Client: An arginine on a helix of this bacterial putative endonuclease meets neighbouring residues in the CDR3 loop of a nanobody, and I want to understand the site around it.

The target sequence is: MEKLSYVYILASGMYGTLYIGVTSNLIRRVWEHREGLVDGFTNEYGVKNLVWYEQHVDIYGAITKEKQIKEWRRDWKIELIQKTNPLWRDLFPDICA

The starting nanobody is: EVQLVESGGGLVKPGGSLRLSCAASIFTLSDYVMAWFRQAPGKEREFVSAITTGGSTYYADSVKGRFTISRDNAKNSLYLQMNSLRAEDTAVYYCAAALNTVYGRVDSDDVEYWGQGTLVTVSS

In silico complex, binder last:
Amino acid sequence: MEKLSYVYILASGMYGTLYIGVTSNLIRRVWEHREGLVDGFTNEYGVKNLVWYEQHVDIYGAITKEKQIKEWRRDWKIELIQKTNPLWRDLFPDICA
Amino acid sequence: EVQLVESGGGLVKPGGSLRLSCAASIFTLSDYVMAWFRQAPGKEREFVSAITTGGSTYYADSVKGRFTISRDNAKNSLYLQMNSLRAEDTAVYYCAAALNTVYGRVDSDDVEYWGQGTLVTVSS
Repeated sequence: MEKLSYVYILASGMYGTLYIGVTSNLIRRVWEHREGLVDGFTNEYGVKNLVWYEQHVDIYGAITKEKQIKEWRRDWKIELIQKTNPLWRDLFPDICA
Repeated sequence: EVQLVESGGGLVKPGGSLRLSCAASIFTLSDYVMAWFRQAPGKEREFVSAITTGGSTYYADSVKGRFTISRDNAKNSLYLQMNSLRAEDTAVYYCAAALNTVYGRVDSDDVEYWGQGTLVTVSS
């Protein structure tokens, strides 16, 4: 079975500061961000709520998508989040269920 | 699918230096967190150094100040400059590609692709 990859967006809150990342283990990676175990931006700015994610069967596709989203205007990133998560709910409990 | 090839290993006396290289033929190294690991005989593979996509560097305490990781995007290559080598640095050194860092390092279980290894022997 091919290893799955994920593109994800963290937020500090509704309309807050955004972080875009890629990982092969979504639950553990989001947990690491939430616990302050990842040096840098998300820890410094409290960007810890999972507000969007997308599964990819191809790691190169996931990396490409992450790079594309990083280059988008902020209002496009917000539109992407709100299409599936209009209230900006923290999705972490849902992926852990 | 990903091929990482290390070179530059060899025999060197204590206090000497070596420069390891790692080349990728199919993917862009700058899209990954790149790392060096090493495995001494009878020991587990251990983290040595990493360089993130943004250029930040991390080092294991045992090599800090002696080893320098770098990346040359034009040559799609990763390097490890090893100075002031000691007997305990004797190991097979592996190039690795990962997506993330945690605890200021790369977890070996999170490595997406491994190189084949190059032997460094530090001996009188």

Consultant: That is target R29, which touches binder N100 and T101. Numbering is sequential along each chain, with no antibody scheme. All structures and outcomes here come from computed models and their comparison, not from measurement. Each step alters the template, meaning the best design so far.

Client: Take T to R at position 53, in CDR2, where threonine has no lasting target contact. True or false: this variant would outperform the template.

Consultant: True, it is predicted to bind better, and it becomes the template. R53 forms a salt bridge with target E66. Reaching that acid probably outweighs the like charge of target K70 nearby.

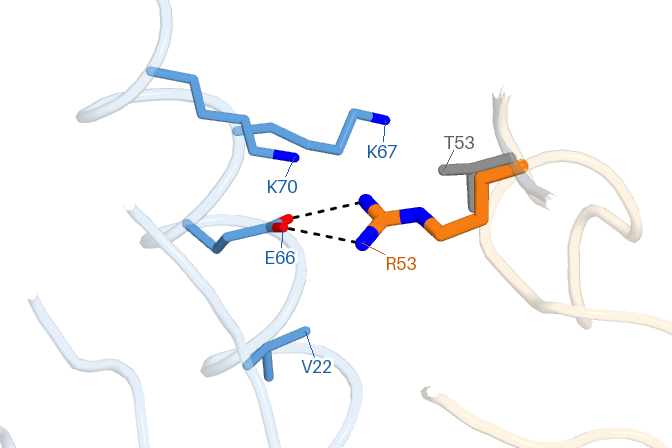
T to R at position 53, with the old side chain gray, the new one orange, and target V22, E66, K67 and K70 blue. In every panel, a dashed line is a polar contact in that particular model; the text counts only contacts that most of the models share.

Client: Combine Y to D at position 103, D to Y at 107 and E to D at 112, all in CDR3. Y103 bonds backbone to backbone with target L37, D107 pairs with target R28, and E112 touches target K3, S24 and I59. Is binding predicted to strengthen or weaken?

Consultant: Predicted to weaken. The backbone bond survives, but Y107 loses the R28 salt bridge and the shorter D112 loses the S24 hydrogen bond. Either loss could matter; this step cannot separate the substitutions.

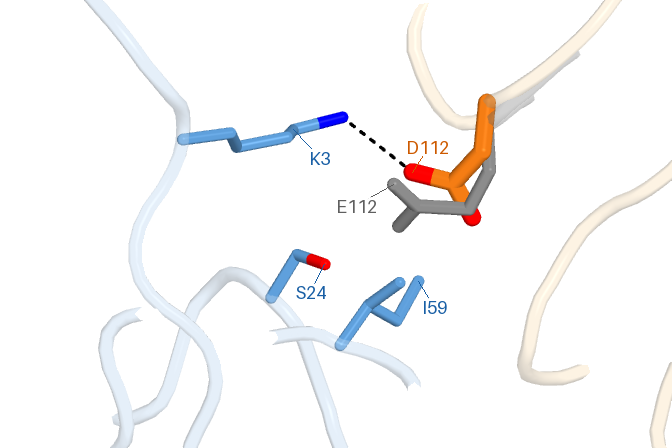
E to D at position 112, with target K3, S24 and I59.

Client: In CDR1, F27 rests against target Y60. Does F to L at position 27 loosen or tighten the grip?

Consultant: Neither, the modelled grip is essentially unchanged, so F27 stays. Leucine also meets Y60, suggesting that this contact needs no aromatic ring.

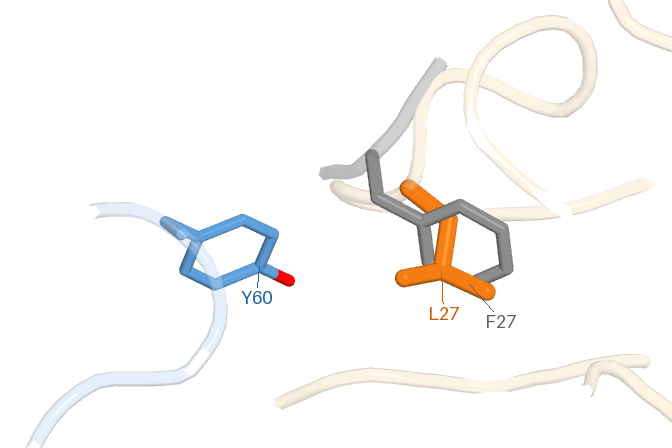
F to L at position 27, with target Y60.

Client: Binder V102 lies against target E32 and L37. How would binding shift with V to S at position 102?

Consultant: It is not expected to shift, and the template keeps valine. Serine gives up the packing but hydrogen-bonds to E32, perhaps an even trade.

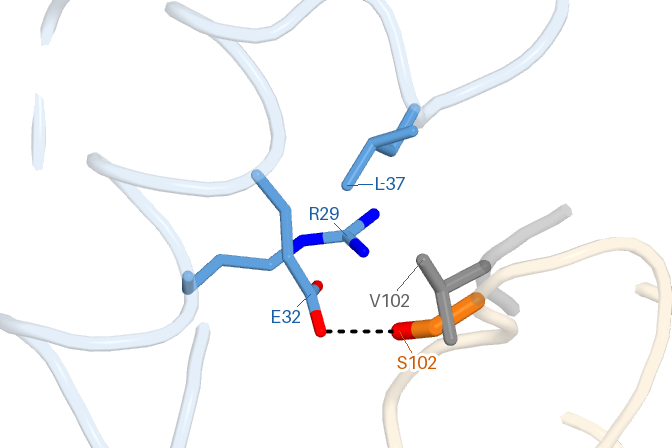
V to S at position 102, with target R29, E32 and L37.

Client: Binder E112 has a salt bridge to target K3, a hydrogen bond to S24 and contact with I59. Does E to R at position 112 improve recognition?

Consultant: No, predicted recognition worsens sharply. No reliable bound arrangement emerges, so new contacts are unknown. Putting a positive charge beside target K3 plausibly turns attraction into repulsion.

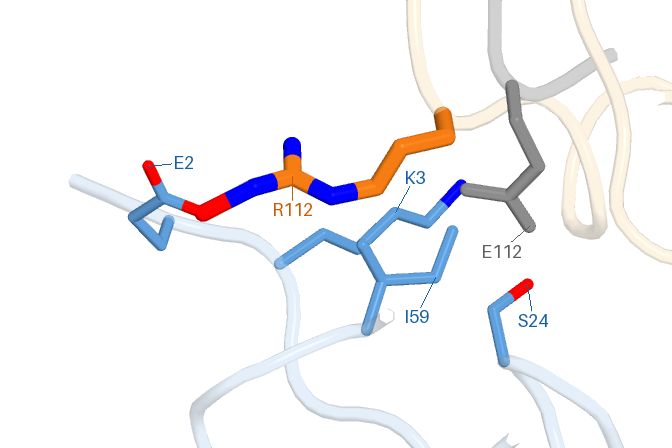
E to R at position 112, with target E2, K3, S24 and I59.

Client: Binder N100 hydrogen-bonds to the backbone of target V22 and leans on R29. True or false: N to F at position 100 would beat the template.

Consultant: False, it is predicted to fall far short. The nanobody cannot be placed with confidence. Phenylalanine's side chain cannot make that hydrogen bond, and may also be too bulky.

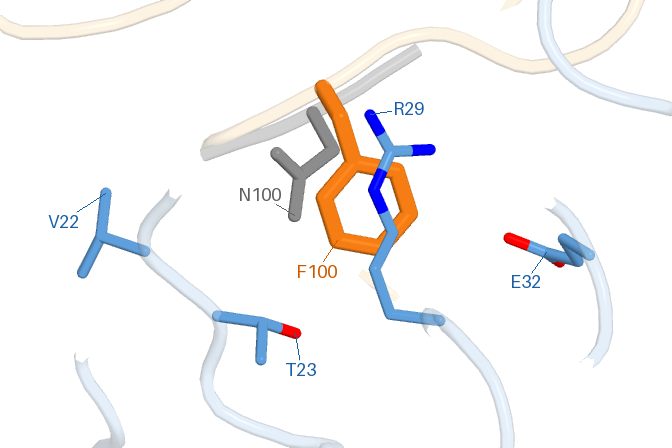
N to F at position 100, with target V22, T23, R29 and E32.

Client: At that same asparagine, beside target V22 and R29, is N to D at position 100 predicted to strengthen or weaken binding?

Consultant: Predicted to weaken it greatly. D100 gains salt bridges to target R28 and R29 and hydrogen bonds to T23 and S24, but loses the V22 bond. Binder V102 and Y103 also lose their holds on target L37. Asparagine's amide can donate a hydrogen bond, whereas aspartate's carboxylate only accepts, which may be the crucial difference.

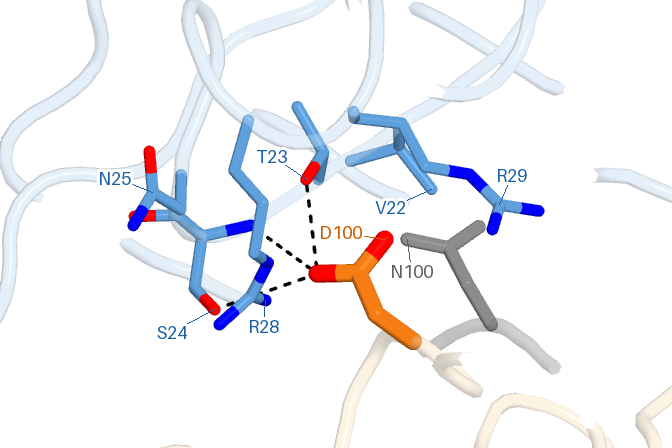
N to D at position 100, with target V22, T23, S24, R28 and R29.

Client: Consider R to T at position 53, V to I at 102 and D to G at 107. On the target, R53 pairs with E66, V102 touches E32 and L37, and D107 pairs with R28. Does the grip weaken or strengthen?

Consultant: The computed grip weakens. I102 keeps valine's contacts, while both salt bridges disappear. Their loss is the likely cause, though no substitution is isolated here.

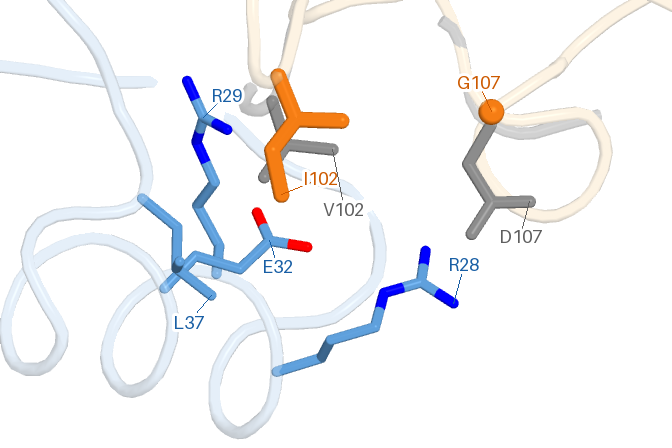
V to I at position 102 and D to G at 107, with target R28, R29, E32 and L37.

Client: In CDR1, binder Y32 sits against target I63. How would binding shift with Y to F at position 32?

Consultant: It is expected to strengthen, and F32 joins the template. The ring now meets target Y60 as well as I63. Shedding the hydroxyl probably suits this hydrophobic patch. Binder N100 also gains a hydrogen bond to target R29, but that appears in tied and weaker variants too.

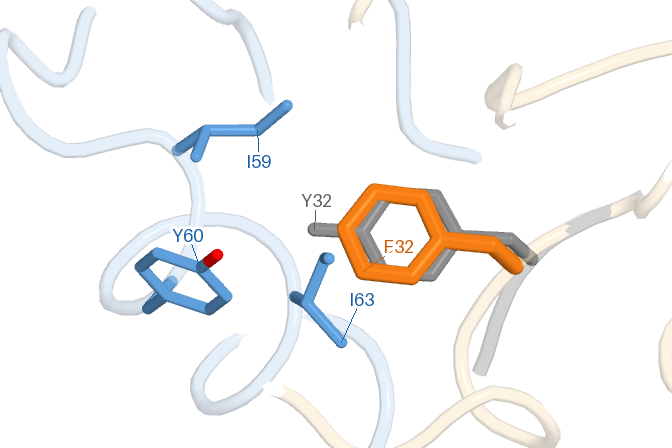
Y to F at position 32, with target I59, Y60 and I63.

Client: Binder L29, also in CDR1, makes no consistent target contact. Does L to I at position 29 improve recognition?

Consultant: No, predicted recognition is unaffected, and leucine stays. Isoleucine does not engage the target either, which probably explains the tie.

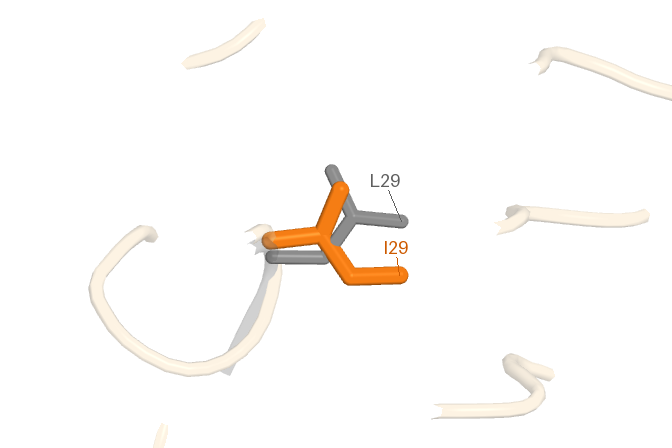
L to I at position 29, with no target residue close enough to draw.

Client: Binder R53 pairs with target E66, near K70. True or false: R to T at position 53, alone, would outperform the template.

Consultant: False, it is predicted to underperform. Threonine again finds no stable partner, which supports the value of the E66 salt bridge.

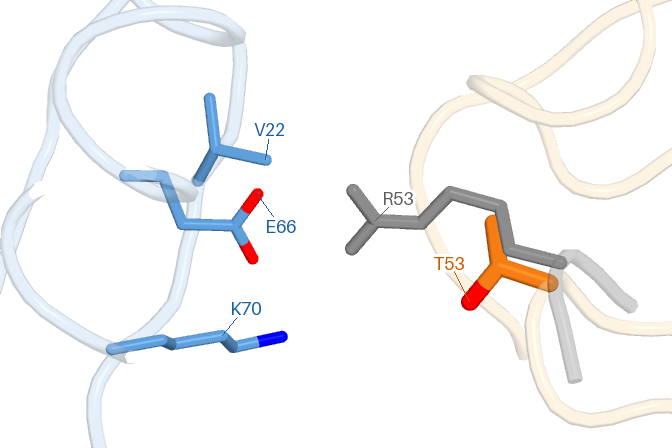
R to T at position 53, with target V22, E66 and K70.

Client: Binder N100 now hydrogen-bonds to both target R29 and the V22 backbone. Is N to E at position 100 predicted to strengthen or weaken binding?

Consultant: Predicted to weaken it severely. E100 forms a salt bridge with target R29 and a hydrogen bond to T23, but the V22 bond goes. So do binder T101's backbone bond to R29 and the holds of V102 and Y103 on target L37. A new charge pair apparently cannot replace that network.

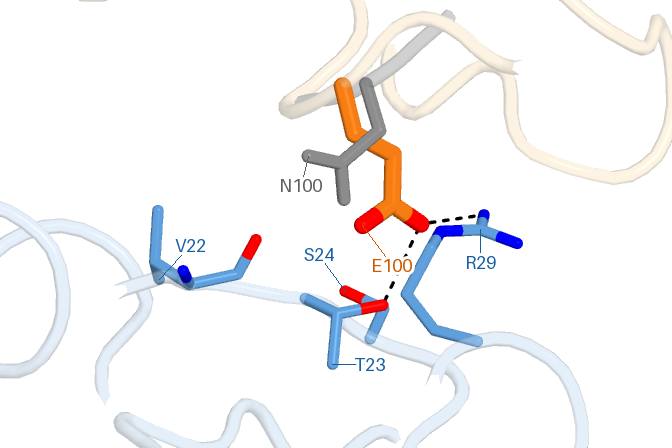
N to E at position 100, with target V22, T23, S24 and R29.

Client: Take R to Y at position 53, E to R at 112 and Y to T at 113. R53 pairs with target E66, E112 bonds to target S24, and both E112 and Y113 touch target I59. Is the grip looser or tighter?

Consultant: Far looser in the prediction, with no trustworthy placement to inspect. The charge reversal at 112 is very damaging alone and could suffice, so the other substitutions cannot be judged.

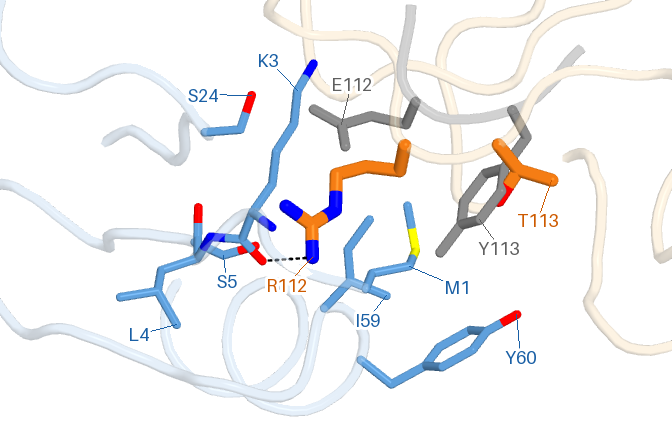
E to R at position 112 and Y to T at 113, with target residues including K3, S24, I59 and Y60.

Client: How would binding shift with Y to D at position 103, D to T at 109 and D to E at 110? Y103 has its backbone bond to target L37, D109 only grazes target K3, and D110 pairs with target R28 while near the like-charged target E32.

Consultant: It is expected to strengthen, and all three enter the template. D103 keeps the backbone bond, and T109 hydrogen-bonds to R28. E110 retains the salt bridge, lies against R28 and is no longer close to E32. Fuller engagement of the arginine and less repulsion may explain the gain, but the credit belongs to the set.

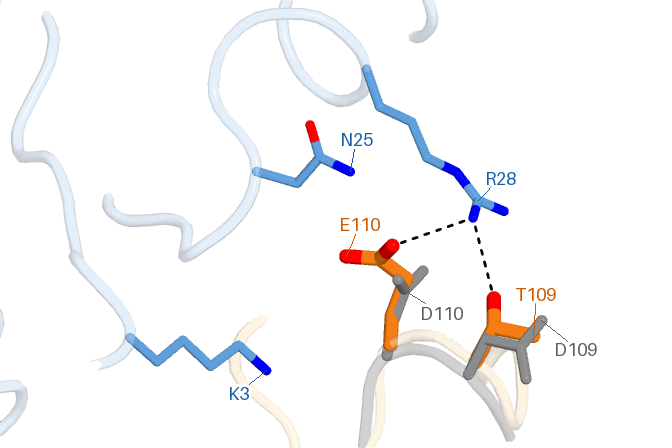
D to E at position 110 and D to T at 109, with target K3, N25 and R28.

Client: In this template, N100 still bonds to target V22 and R29. Does N to D at position 100 improve recognition here?

Consultant: No, modelled recognition is much worse. D100 pairs with target R29 and bonds to T23, but loses V22. This time the other contacts survive, pointing to the V22 backbone bond as the loss that matters.

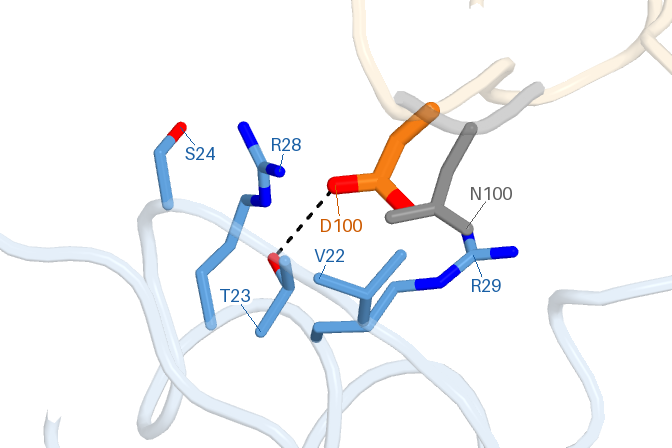
N to D at position 100, with target V22, T23, S24, R28 and R29.

Client: True or false: R to I at position 53, replacing the partner of target E66, would beat the template.

Consultant: False, it is predicted to do far worse. I53 makes no lasting contact, so the missing salt bridge probably contributes. Binder D103 also loses its bond to target L37 and sits near the like-charged target D39, while binder E110 gains a bond to target N25. The contacts do not explain why these remote changes follow.

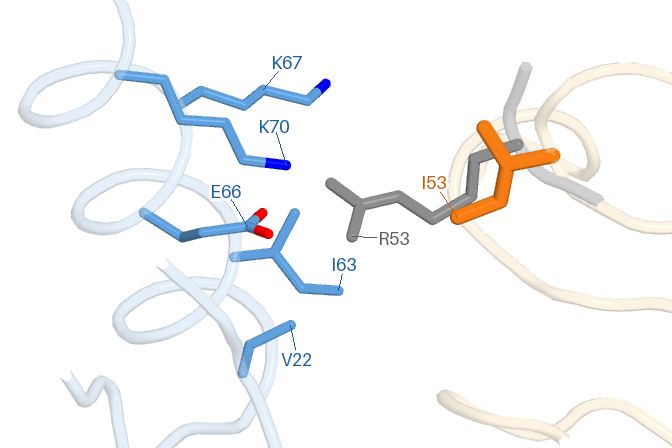
R to I at position 53, with target V22, I63, E66, K67 and K70.

Client: Combine R to T at position 53, L to D at 99 and V to S at 102. R53 pairs with target E66, L99 nestles among target V22, T23, I59 and I63, and V102 touches target E32 and L37. Is binding predicted to strengthen or weaken?

Consultant: Predicted to weaken drastically, leaving no dependable bound structure. Separately, T53 is a plain loss and S102 a tie, so burying a charge at 99 is the likely extra cost, though it is never tested alone.

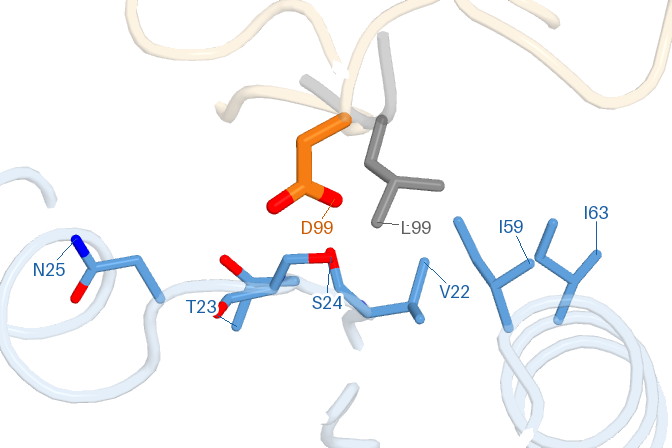
L to D at position 99, laid onto the template's pose, with target V22, T23, I59 and I63.

Client: Which design comes out best overall?

Consultant: The one carrying R53, F32, D103, T109 and E110, which is predicted to bind far better than the start, with a confidently modelled interface.

Its sequence is: EVQLVESGGGLVKPGGSLRLSCAASIFTLSDFVMAWFRQAPGKEREFVSAITRGGSTYYADSVKGRFTISRDNAKNSLYLQMNSLRAEDTAVYYCAAALNTVDGRVDSTEVEYWGQGTLVTVSS

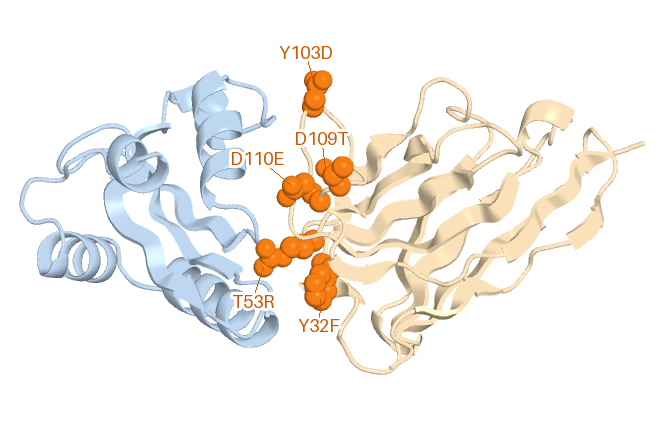
The whole final complex, with the target pale blue, the binder pale orange and side chains that differ from the start as orange spheres.

Client: What does this target want from a binder?

Consultant: The predictions favor hydrophobic side chains against target I59, Y60 and I63: leucine at binder position 99, phenylalanine at 32, and either at 27. They favor asparagine at 100 for the target's V22 backbone, arginine at 53 for target E66, and glutamate at 112 for target K3 and S24. Around target R28, they favor D107, T109 and E110 as a group. Position 103 makes its contact through the backbone, while 29 and 102 tolerate the modest changes tried.

They argue against a positive charge at 112, losing the arginine at 53, and probably a charge at 99. They also disfavor a bulky ring or an acid at 100, however inviting the target's nearby arginines make an acid look.